# Mutating a minibinder against a ribonuclease P protein

Target, the ribonuclease P protein component from Lewinellaceae: MSQRFPTSERLKSRREIGRLFSPGTGSVAAYPVRLLYRWAESPRGDQACQITFVVPKRKFKRAVDRNLLKRRMREAYRLNRELLLPQGPGGQVPEVSAGARPPQLILLLMYTGKEALPYAVIERKVKKVLTQLGERLAAGG

Starting binder, 65 residues: DERRRIAVEYIDLANEFGNLISEENLKAFLKSGLAPYKEEAKEFFKKNASDYSPKAQAVLREVLQ

The predicted pose of the binder on its target:
């Protein structure tokens, strides 16, 4: 698995982002982050997951602060996304026949903290929500 | 406290993505997501509406009536 955050792992589809705002979207939280998740209607690329990162402008008026928090969340996700692996198509896409695509997980990670917290705190909680999601996927699958 | 935090998170998400999703879908999202936290959302919005975009304000006024 690449240590980089490839462009194909970025959630960019407006349609799939819009679907995260529909009933049935799941959520796990560990302050200062919340993770929304849903299965893609139309998987894109070869990654098991696509993710976008949100830092609310209401709480963080300066772009430099928002970009710092997004980088911290992205790095924490990039280093720990394997925590989803036992529950599904994480990491590798098996060859499929008959035009079937492996399922793809659509993720949104939101910073919910009151202030910019250190990387170590953010990483610990990103690991926690990824572990919790992995447990839910195993229990439901 | 937890309830207020969740309500605020829904409102912040709507504000951040309001230009990417239709007003109809935004209303549906907020109606469904804020239903358990409607009183907390009303209280917060009353005090903080000016922090949000005009589109988010309009949608929230309708949803929180």
């Amino acid at each position: 698995m690449s240590q980089r955050f490839p462009t194909s792992e970025r959630l960019k589809s407006r349609r799939e982002i819009g679907r995260l705002f529909s009933p049935g979207t799941g959520s796990v939280a560990a302050y200062p982050v919340r993770l929304l998740y849903r299965w893609a209607e139309s998987p894109r690329g070869d990654q098991a997951c696509q993710i976008t990162f949100v830092v609310p402008k209401r709480k963080f008026k300066r772009a430099v602060d928002r970009n710092l928090l997004k980088r911290r969340m992205r790095e924490a996700y990039r280093l720990n996304r394997e925590l989803l692996l036992p529950q599904g198509p994480g990491g590798q896409v098996p060859e499929v026949s008959a035009g079937a695509r492996p399922p793809q997980l659509i993720l949104l990670l939101m910073y919910t903290g009151k202030e910019a917290l250190p990387y170590a705190v953010i990483e610990r909680k990103v690991k926690k929500v990824l572990t919790q999601l992995g447990e839910r996927l195993a229990a439901g699958g | 406290d937890e309830r207020r935090r969740i309500a605020v998170e829904y409102i912040d998400l709507a504000n951040e993505f309001g230009n990417l999703i239709s007003e109809e879908n935004l209303k549906a999202f907020l109606k469904s997501g804020l239903a358990p936290y409607k009183e907390e959302a009303k209280e917060f919005f009353k005090k903080n509406a000016s922090d949000y975009s005009p589109k988010a304000q309009a949608v929230l006024r309708e949803v929180l009536q």

The binder's first helix lies across a hydrophobic patch formed by the target's Ile17, Phe21, Val54, Leu108 and Met110, bordered by basic residues including Arg14, Arg34 and Arg58. All structures and outcomes here are computed predictions, and none comes from an assay. Each step mutates the incumbent, the best design so far, and is compared with it.

## Step 1: E9Q

Binder Glu9 forms a salt bridge with target Arg34 and contacts target Thr112. Introduced into the binder, E9Q leaves predicted affinity about the same. Gln9 hydrogen-bonds to Arg34, suggesting that a neutral polar partner suffices. The starting design remains the incumbent.

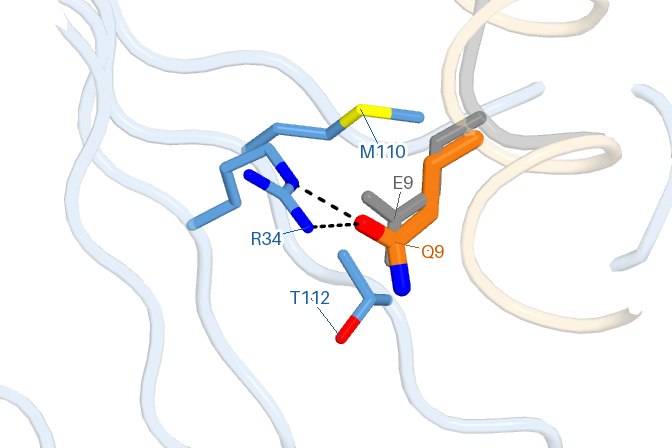
E9Q beside target Arg34, Met110 and Thr112, with the old side chain gray, the new one orange and target residues blue. These views use one predicted model apiece and draw its polar contacts as dashes; a bond that most other predictions lack is treated as absent in the text.

## Step 2: F29Y

Binder Phe29, in helix 2, rests against target Phe21. The variant's affinity is estimated to be close to the incumbent's. Tyr29 keeps the contact and its hydroxyl finds no apparent partner, so Phe29 stays.

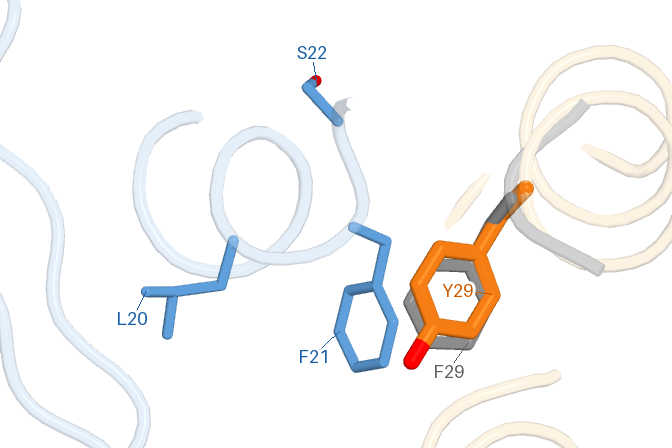
F29Y near target Leu20, Phe21 and Ser22.

## Step 3: R5M + E9L

Binder Arg5 grazes target Tyr31, while Glu9 pairs with target Arg34. The modelled interaction loses strength, and both mutations are dropped. No reliable pose emerges. Leucine cannot hydrogen-bond to Arg34, a plausible cause, though R5M may contribute.

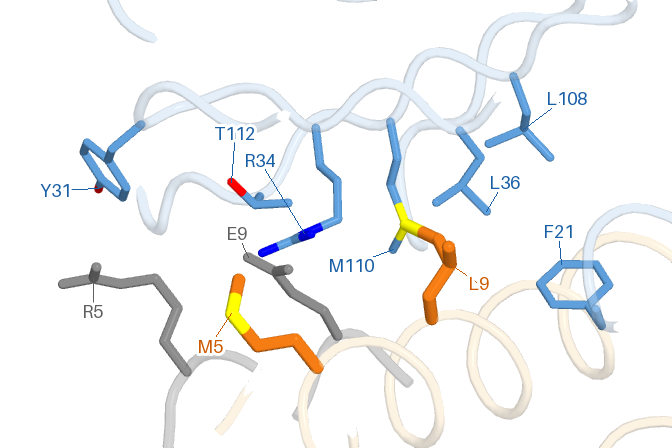
R5M + E9L, with target residues including Tyr31, Arg34 and Thr112.

## Step 4: E9W + D51Q

Binder Glu9 pairs with target Arg34, and Asp51, in helix 3, touches target Arg58. Together, the mutations compromise predicted affinity and are discarded. Trp9 spreads over target Arg34, Leu36, Met110 and Thr112, and Gln51 still touches Arg58. The extra packing may not repay the removal of two acids facing arginines.

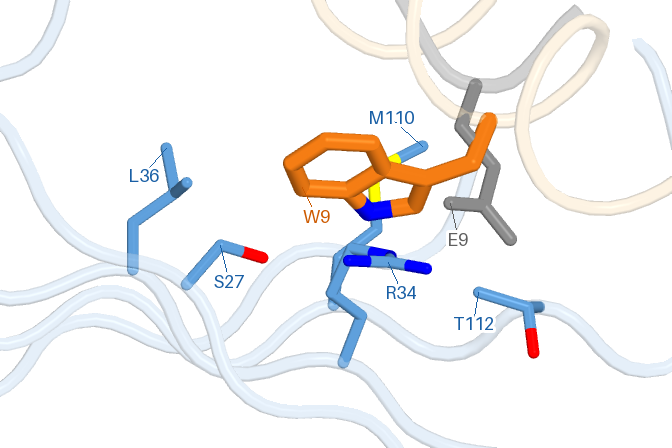
E9W among target Ser27, Arg34, Leu36, Met110 and Thr112.

## Step 5: L13E

Binder Leu13 sits on target Leu108 and Met110. The variant's affinity is estimated to be far lower than the incumbent's, with no dependable pose. Burying a carboxylate among hydrophobic side chains probably costs too much, and Leu13 stays.

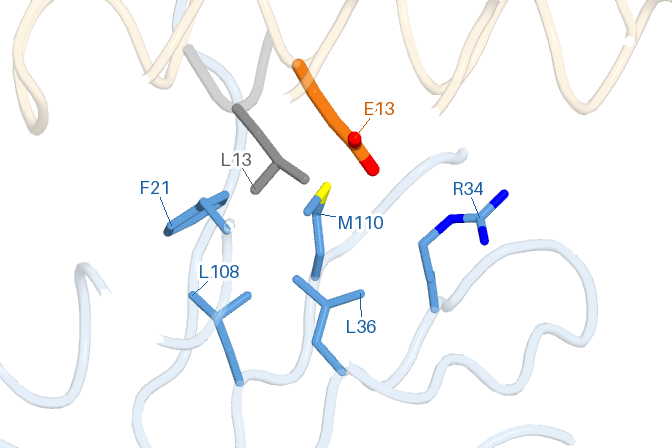
L13E facing target Phe21, Leu36, Leu108 and Met110.

## Step 6: F17L + F29T

Binder Phe17 contacts target Ile17, Phe21, Val54 and Leu108, and binder Phe29 also meets Phe21. The modelled interaction roughly keeps its strength, and the incumbent stands. Leu17 reaches only Ile17 and Phe21, while Thr29 retains its contact. Nearby shifts may compensate: binder Leu30 replaces Ile21 against target Phe21, and binder Leu20 gains a backbone hydrogen bond to target Arg14.

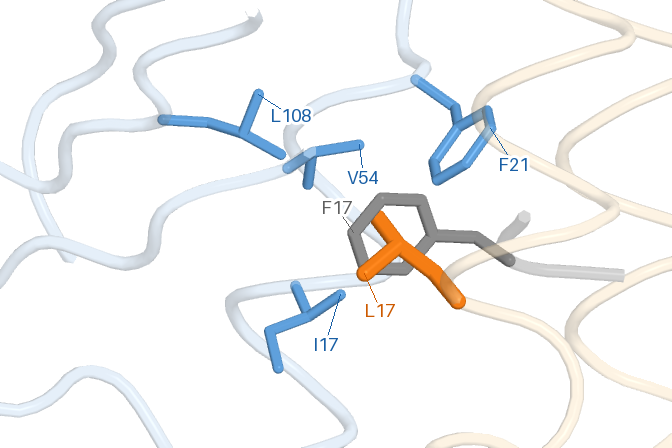
F17L beside target Ile17, Phe21, Val54 and Leu108.

## Step 7: E16Q

Binder Glu16 lies against target Val54, Pro56 and Lys57, hydrogen-bonding to the Lys57 backbone. E16Q lowers predicted affinity and is set aside. Gln16 keeps only Val54, which suggests that a carboxylate grips this loop's backbone better than an amide does.

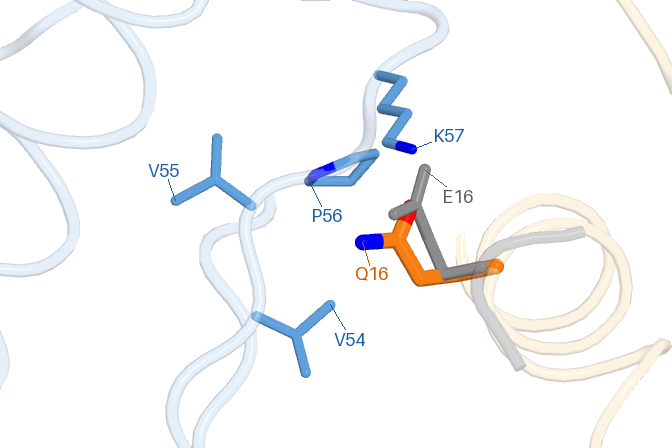
E16Q along target Val54, Val55, Pro56 and Lys57.

## Step 8: E9R

This mutation reverses the charge of binder Glu9, the partner of target Arg34. Affinity is estimated to be far below the incumbent's, and no convincing pose is found. Repulsion between the arginines is the likely reason. Glu9 stays.

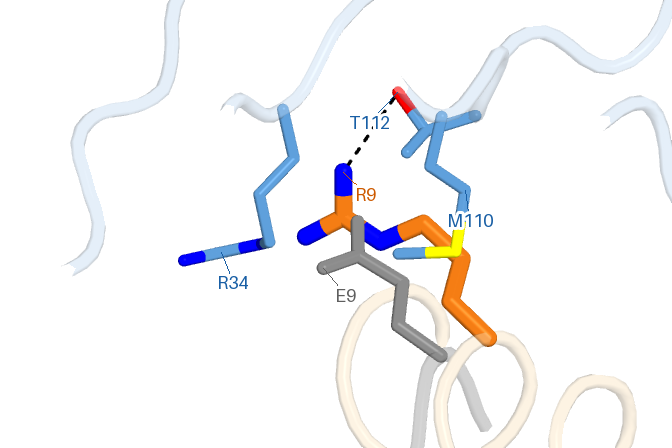
E9R near target Arg34, Met110 and Thr112.

## Step 9: E9Y + I21M

Binder Glu9 contacts target Arg34 and Thr112, and Ile21, in the loop after helix 1, touches target Phe21. The modelled interaction weakens sharply, and neither mutation is kept. The pose is uncertain. A bulky ring may be a poor substitute for the acid, but I21M could share responsibility.

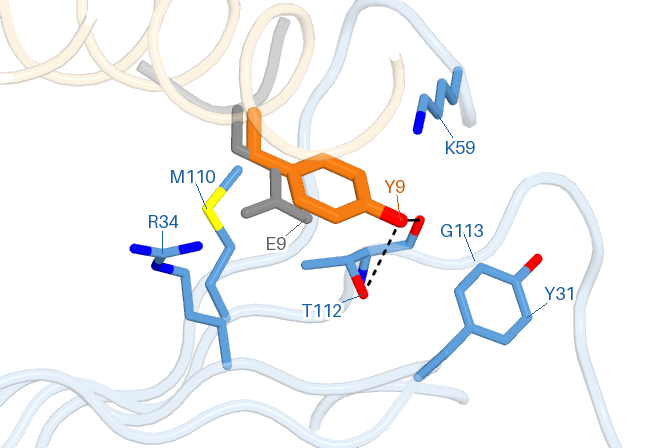
E9Y, with target residues including Tyr31, Arg34 and Thr112.

## Step 10: E9R + L20F

Binder Glu9 pairs with target Arg34, and binder Leu20 leans on target Arg14. The combination severely compromises predicted affinity, gives no reliable pose and is dropped. E9R alone has a similar effect, so little can be learned about L20F.

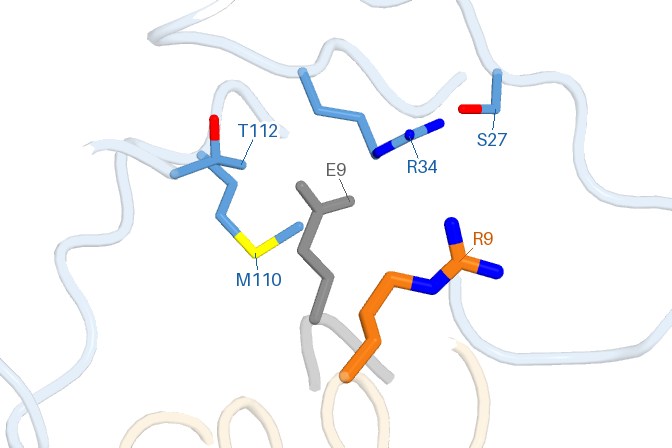
E9R with target Ser27, Arg34, Met110 and Thr112.

## Step 11: V8E

Binder Val8 only brushes target Arg58. The variant's affinity is estimated to be near the incumbent's, and Val8 stays. Glu8 forms salt bridges with target Arg58 and Lys59, but binder Asp12 loses its packing against Arg58. The two acids may compete for one partner.

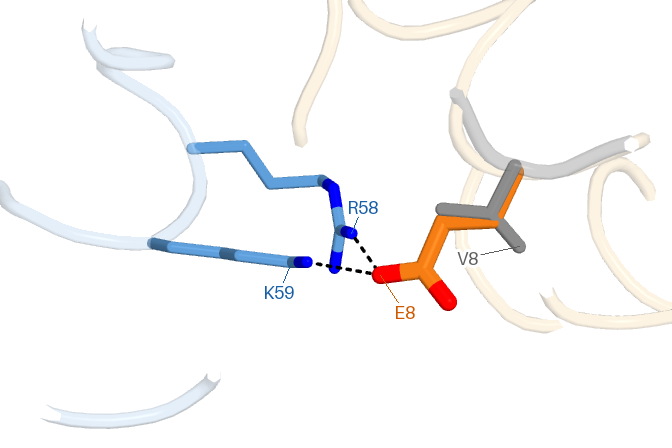
V8E beside target Arg58 and Lys59.

## Step 12: Y10W + G18R

Neither Tyr10 nor Gly18, both in binder helix 1, touches the target consistently. The modelled interaction gains greatly in strength, and this variant becomes the incumbent. Trp10 and binder Leu13 now contact target Leu36, and binder Asp12 forms a salt bridge with target Lys59. The indole plausibly extends the hydrophobic interface, while Arg18, which makes no lasting contact, may stabilize the helix better than glycine. Their contributions cannot be separated.

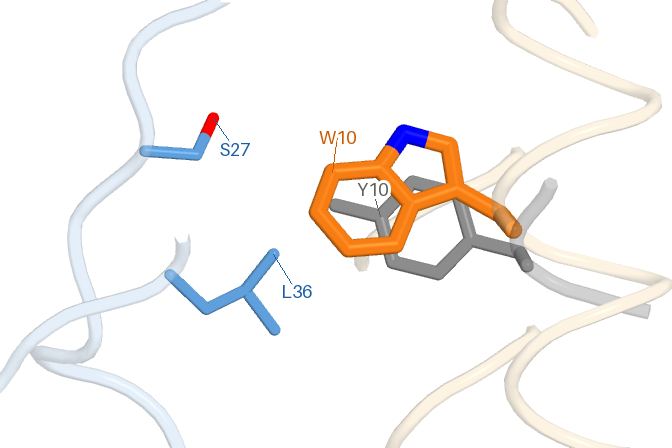
Y10W near target Ser27 and Leu36.

## Step 13: S32R

Binder Ser32, in helix 2, has no persistent target contact. S32R improves predicted affinity and is carried forward. Arg32 hydrogen-bonds to the backbone of target Phe21 and lies against target Ser22 and Pro23, while binder Trp10 adds a contact with target Arg34. The longer side chain probably spans a gap that serine cannot.

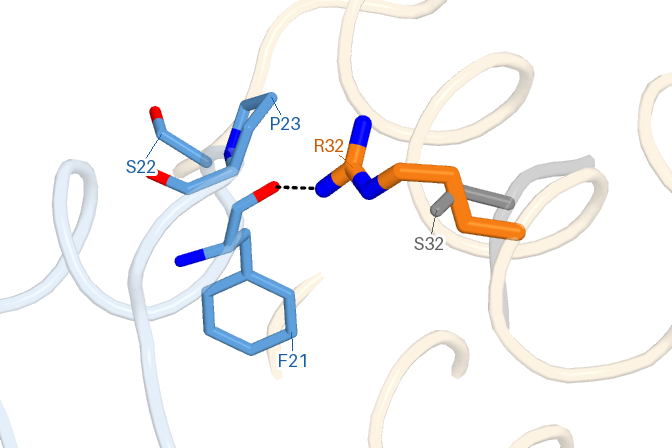
S32R beside target Phe21, Ser22 and Pro23.

## Step 14: F17I

Binder Phe17 nests among target Ile17, Phe21, Val54 and Leu108. The variant's affinity is estimated to be far lower than the incumbent's, so Phe17 stays. The isoleucine reaches only Phe21, and binder Asp51 loses a salt bridge with target Arg58. Since leucine is tolerated in step 6, isoleucine's branching near the backbone may matter more than the missing ring, although the surrounding sequences differ.

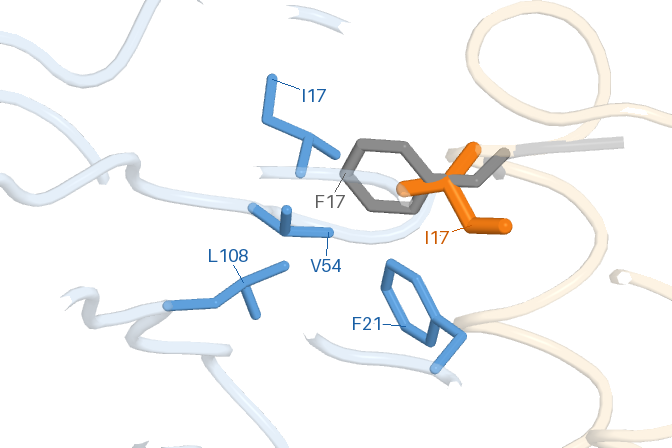
F17I among target Ile17, Phe21, Val54 and Leu108.

## Step 15: G33Q + A56I

Binder Gly33, in helix 2, and Ala56, in helix 4, make no regular contact with the target. The modelled interaction gains strength, and both mutations enter the incumbent. Neither new residue engages the target, and binder Arg32 loses target Ser22, so contacts do not explain the gain. A steadier binder fold is one possibility.

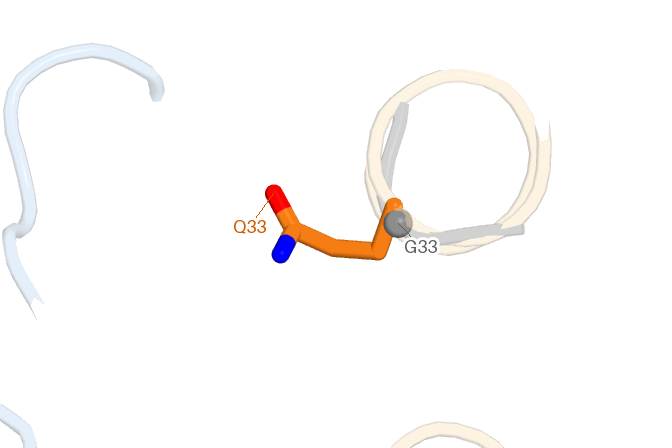
G33Q, with no target residue close enough to draw.

## Step 16: E16K + R32E

Binder Glu16 and Arg32 hydrogen-bond to the target backbone at Lys57 and Phe21, respectively. Reversing both charges greatly reduces predicted affinity, and the pair is discarded. Lys16 keeps only target Val54, and Glu32 merely skims target Pro23 and Gly24. Both hydrogen bonds disappear, probably because donor and acceptor roles are swapped, though each mutation's share is unknown.

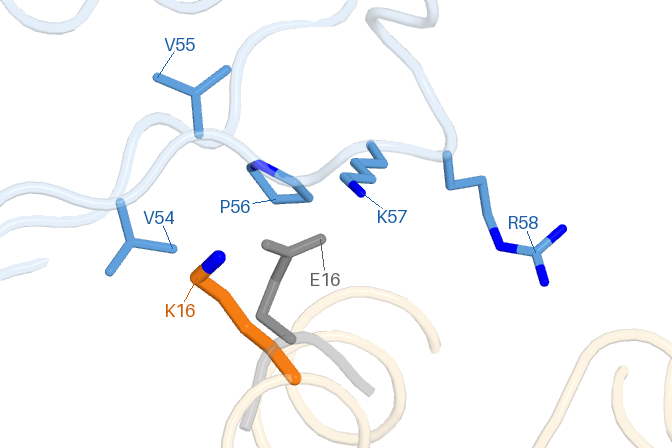
E16K along the target stretch from Val54 to Arg58.

## Step 17: V8I + E9L

Binder Val8 grazes target Arg58, and Glu9 holds its salt bridge with target Arg34. The variant's affinity is estimated to be lower than the incumbent's, and it is not kept. Ile8 remains peripheral, Leu9 contacts target Arg34 and Thr112 without a polar bond, and binder Leu13 loses target Leu36. As in step 3, leaving Arg34 without its polar partner is a likely cost.

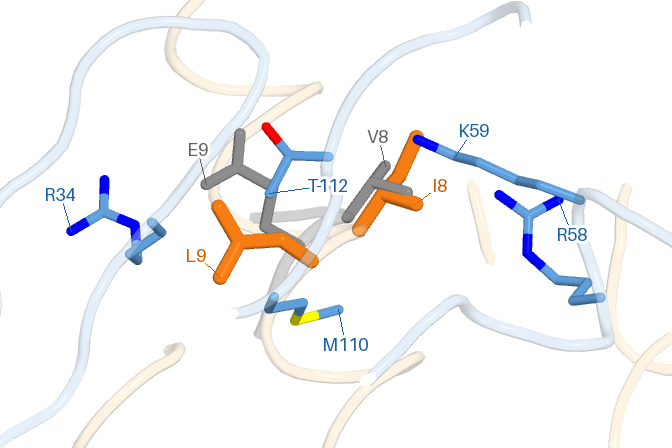
V8I + E9L near target Arg34, Arg58, Lys59, Met110 and Thr112.

## The resulting design

The best design overall carries Y10W + G18R + S32R + G33Q + A56I. It is predicted to bind far better than the starting binder, with a confidently modelled interface.

Final sequence: DERRRIAVEWIDLANEFRNLISEENLKAFLKRQLAPYKEEAKEFFKKNASDYSPKIQAVLREVLQ

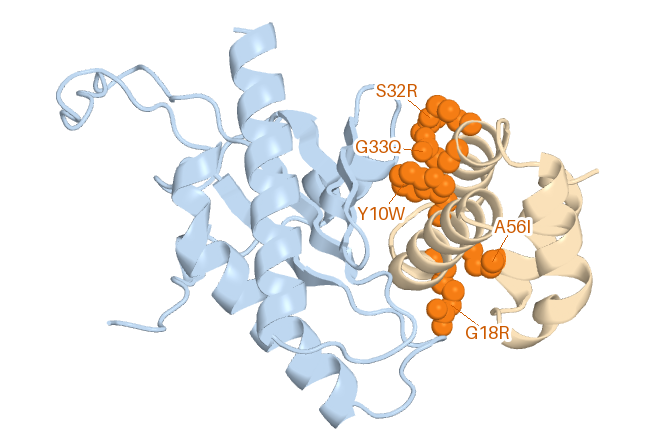
The final complex, with the target pale blue, the binder pale orange and the mutated side chains as orange spheres.

## What this target wants

The predictions favor a hydrophobic center on binder helix 1: Leu13 against target Leu108 and Met110, Phe17 against target Ile17 and Phe21, and Trp10, tested only alongside Arg18, over target Leu36. Binder position 29 appears more permissive.

Around that center, they favor specific polar partners. Binder position 9 suits glutamate or glutamine facing target Arg34, Glu16 holds the target's Lys57 backbone, and Arg32 reaches its Phe21 backbone. Binder Asp12, Asp51 and Tyr52 surround target Arg58, where another acid at position 8 brings no clear benefit.

The predictions argue against an acid at binder position 13, isoleucine at 17, a basic or hydrophobic residue at 9, and giving up the backbone hydrogen bonds made from positions 16 and 32.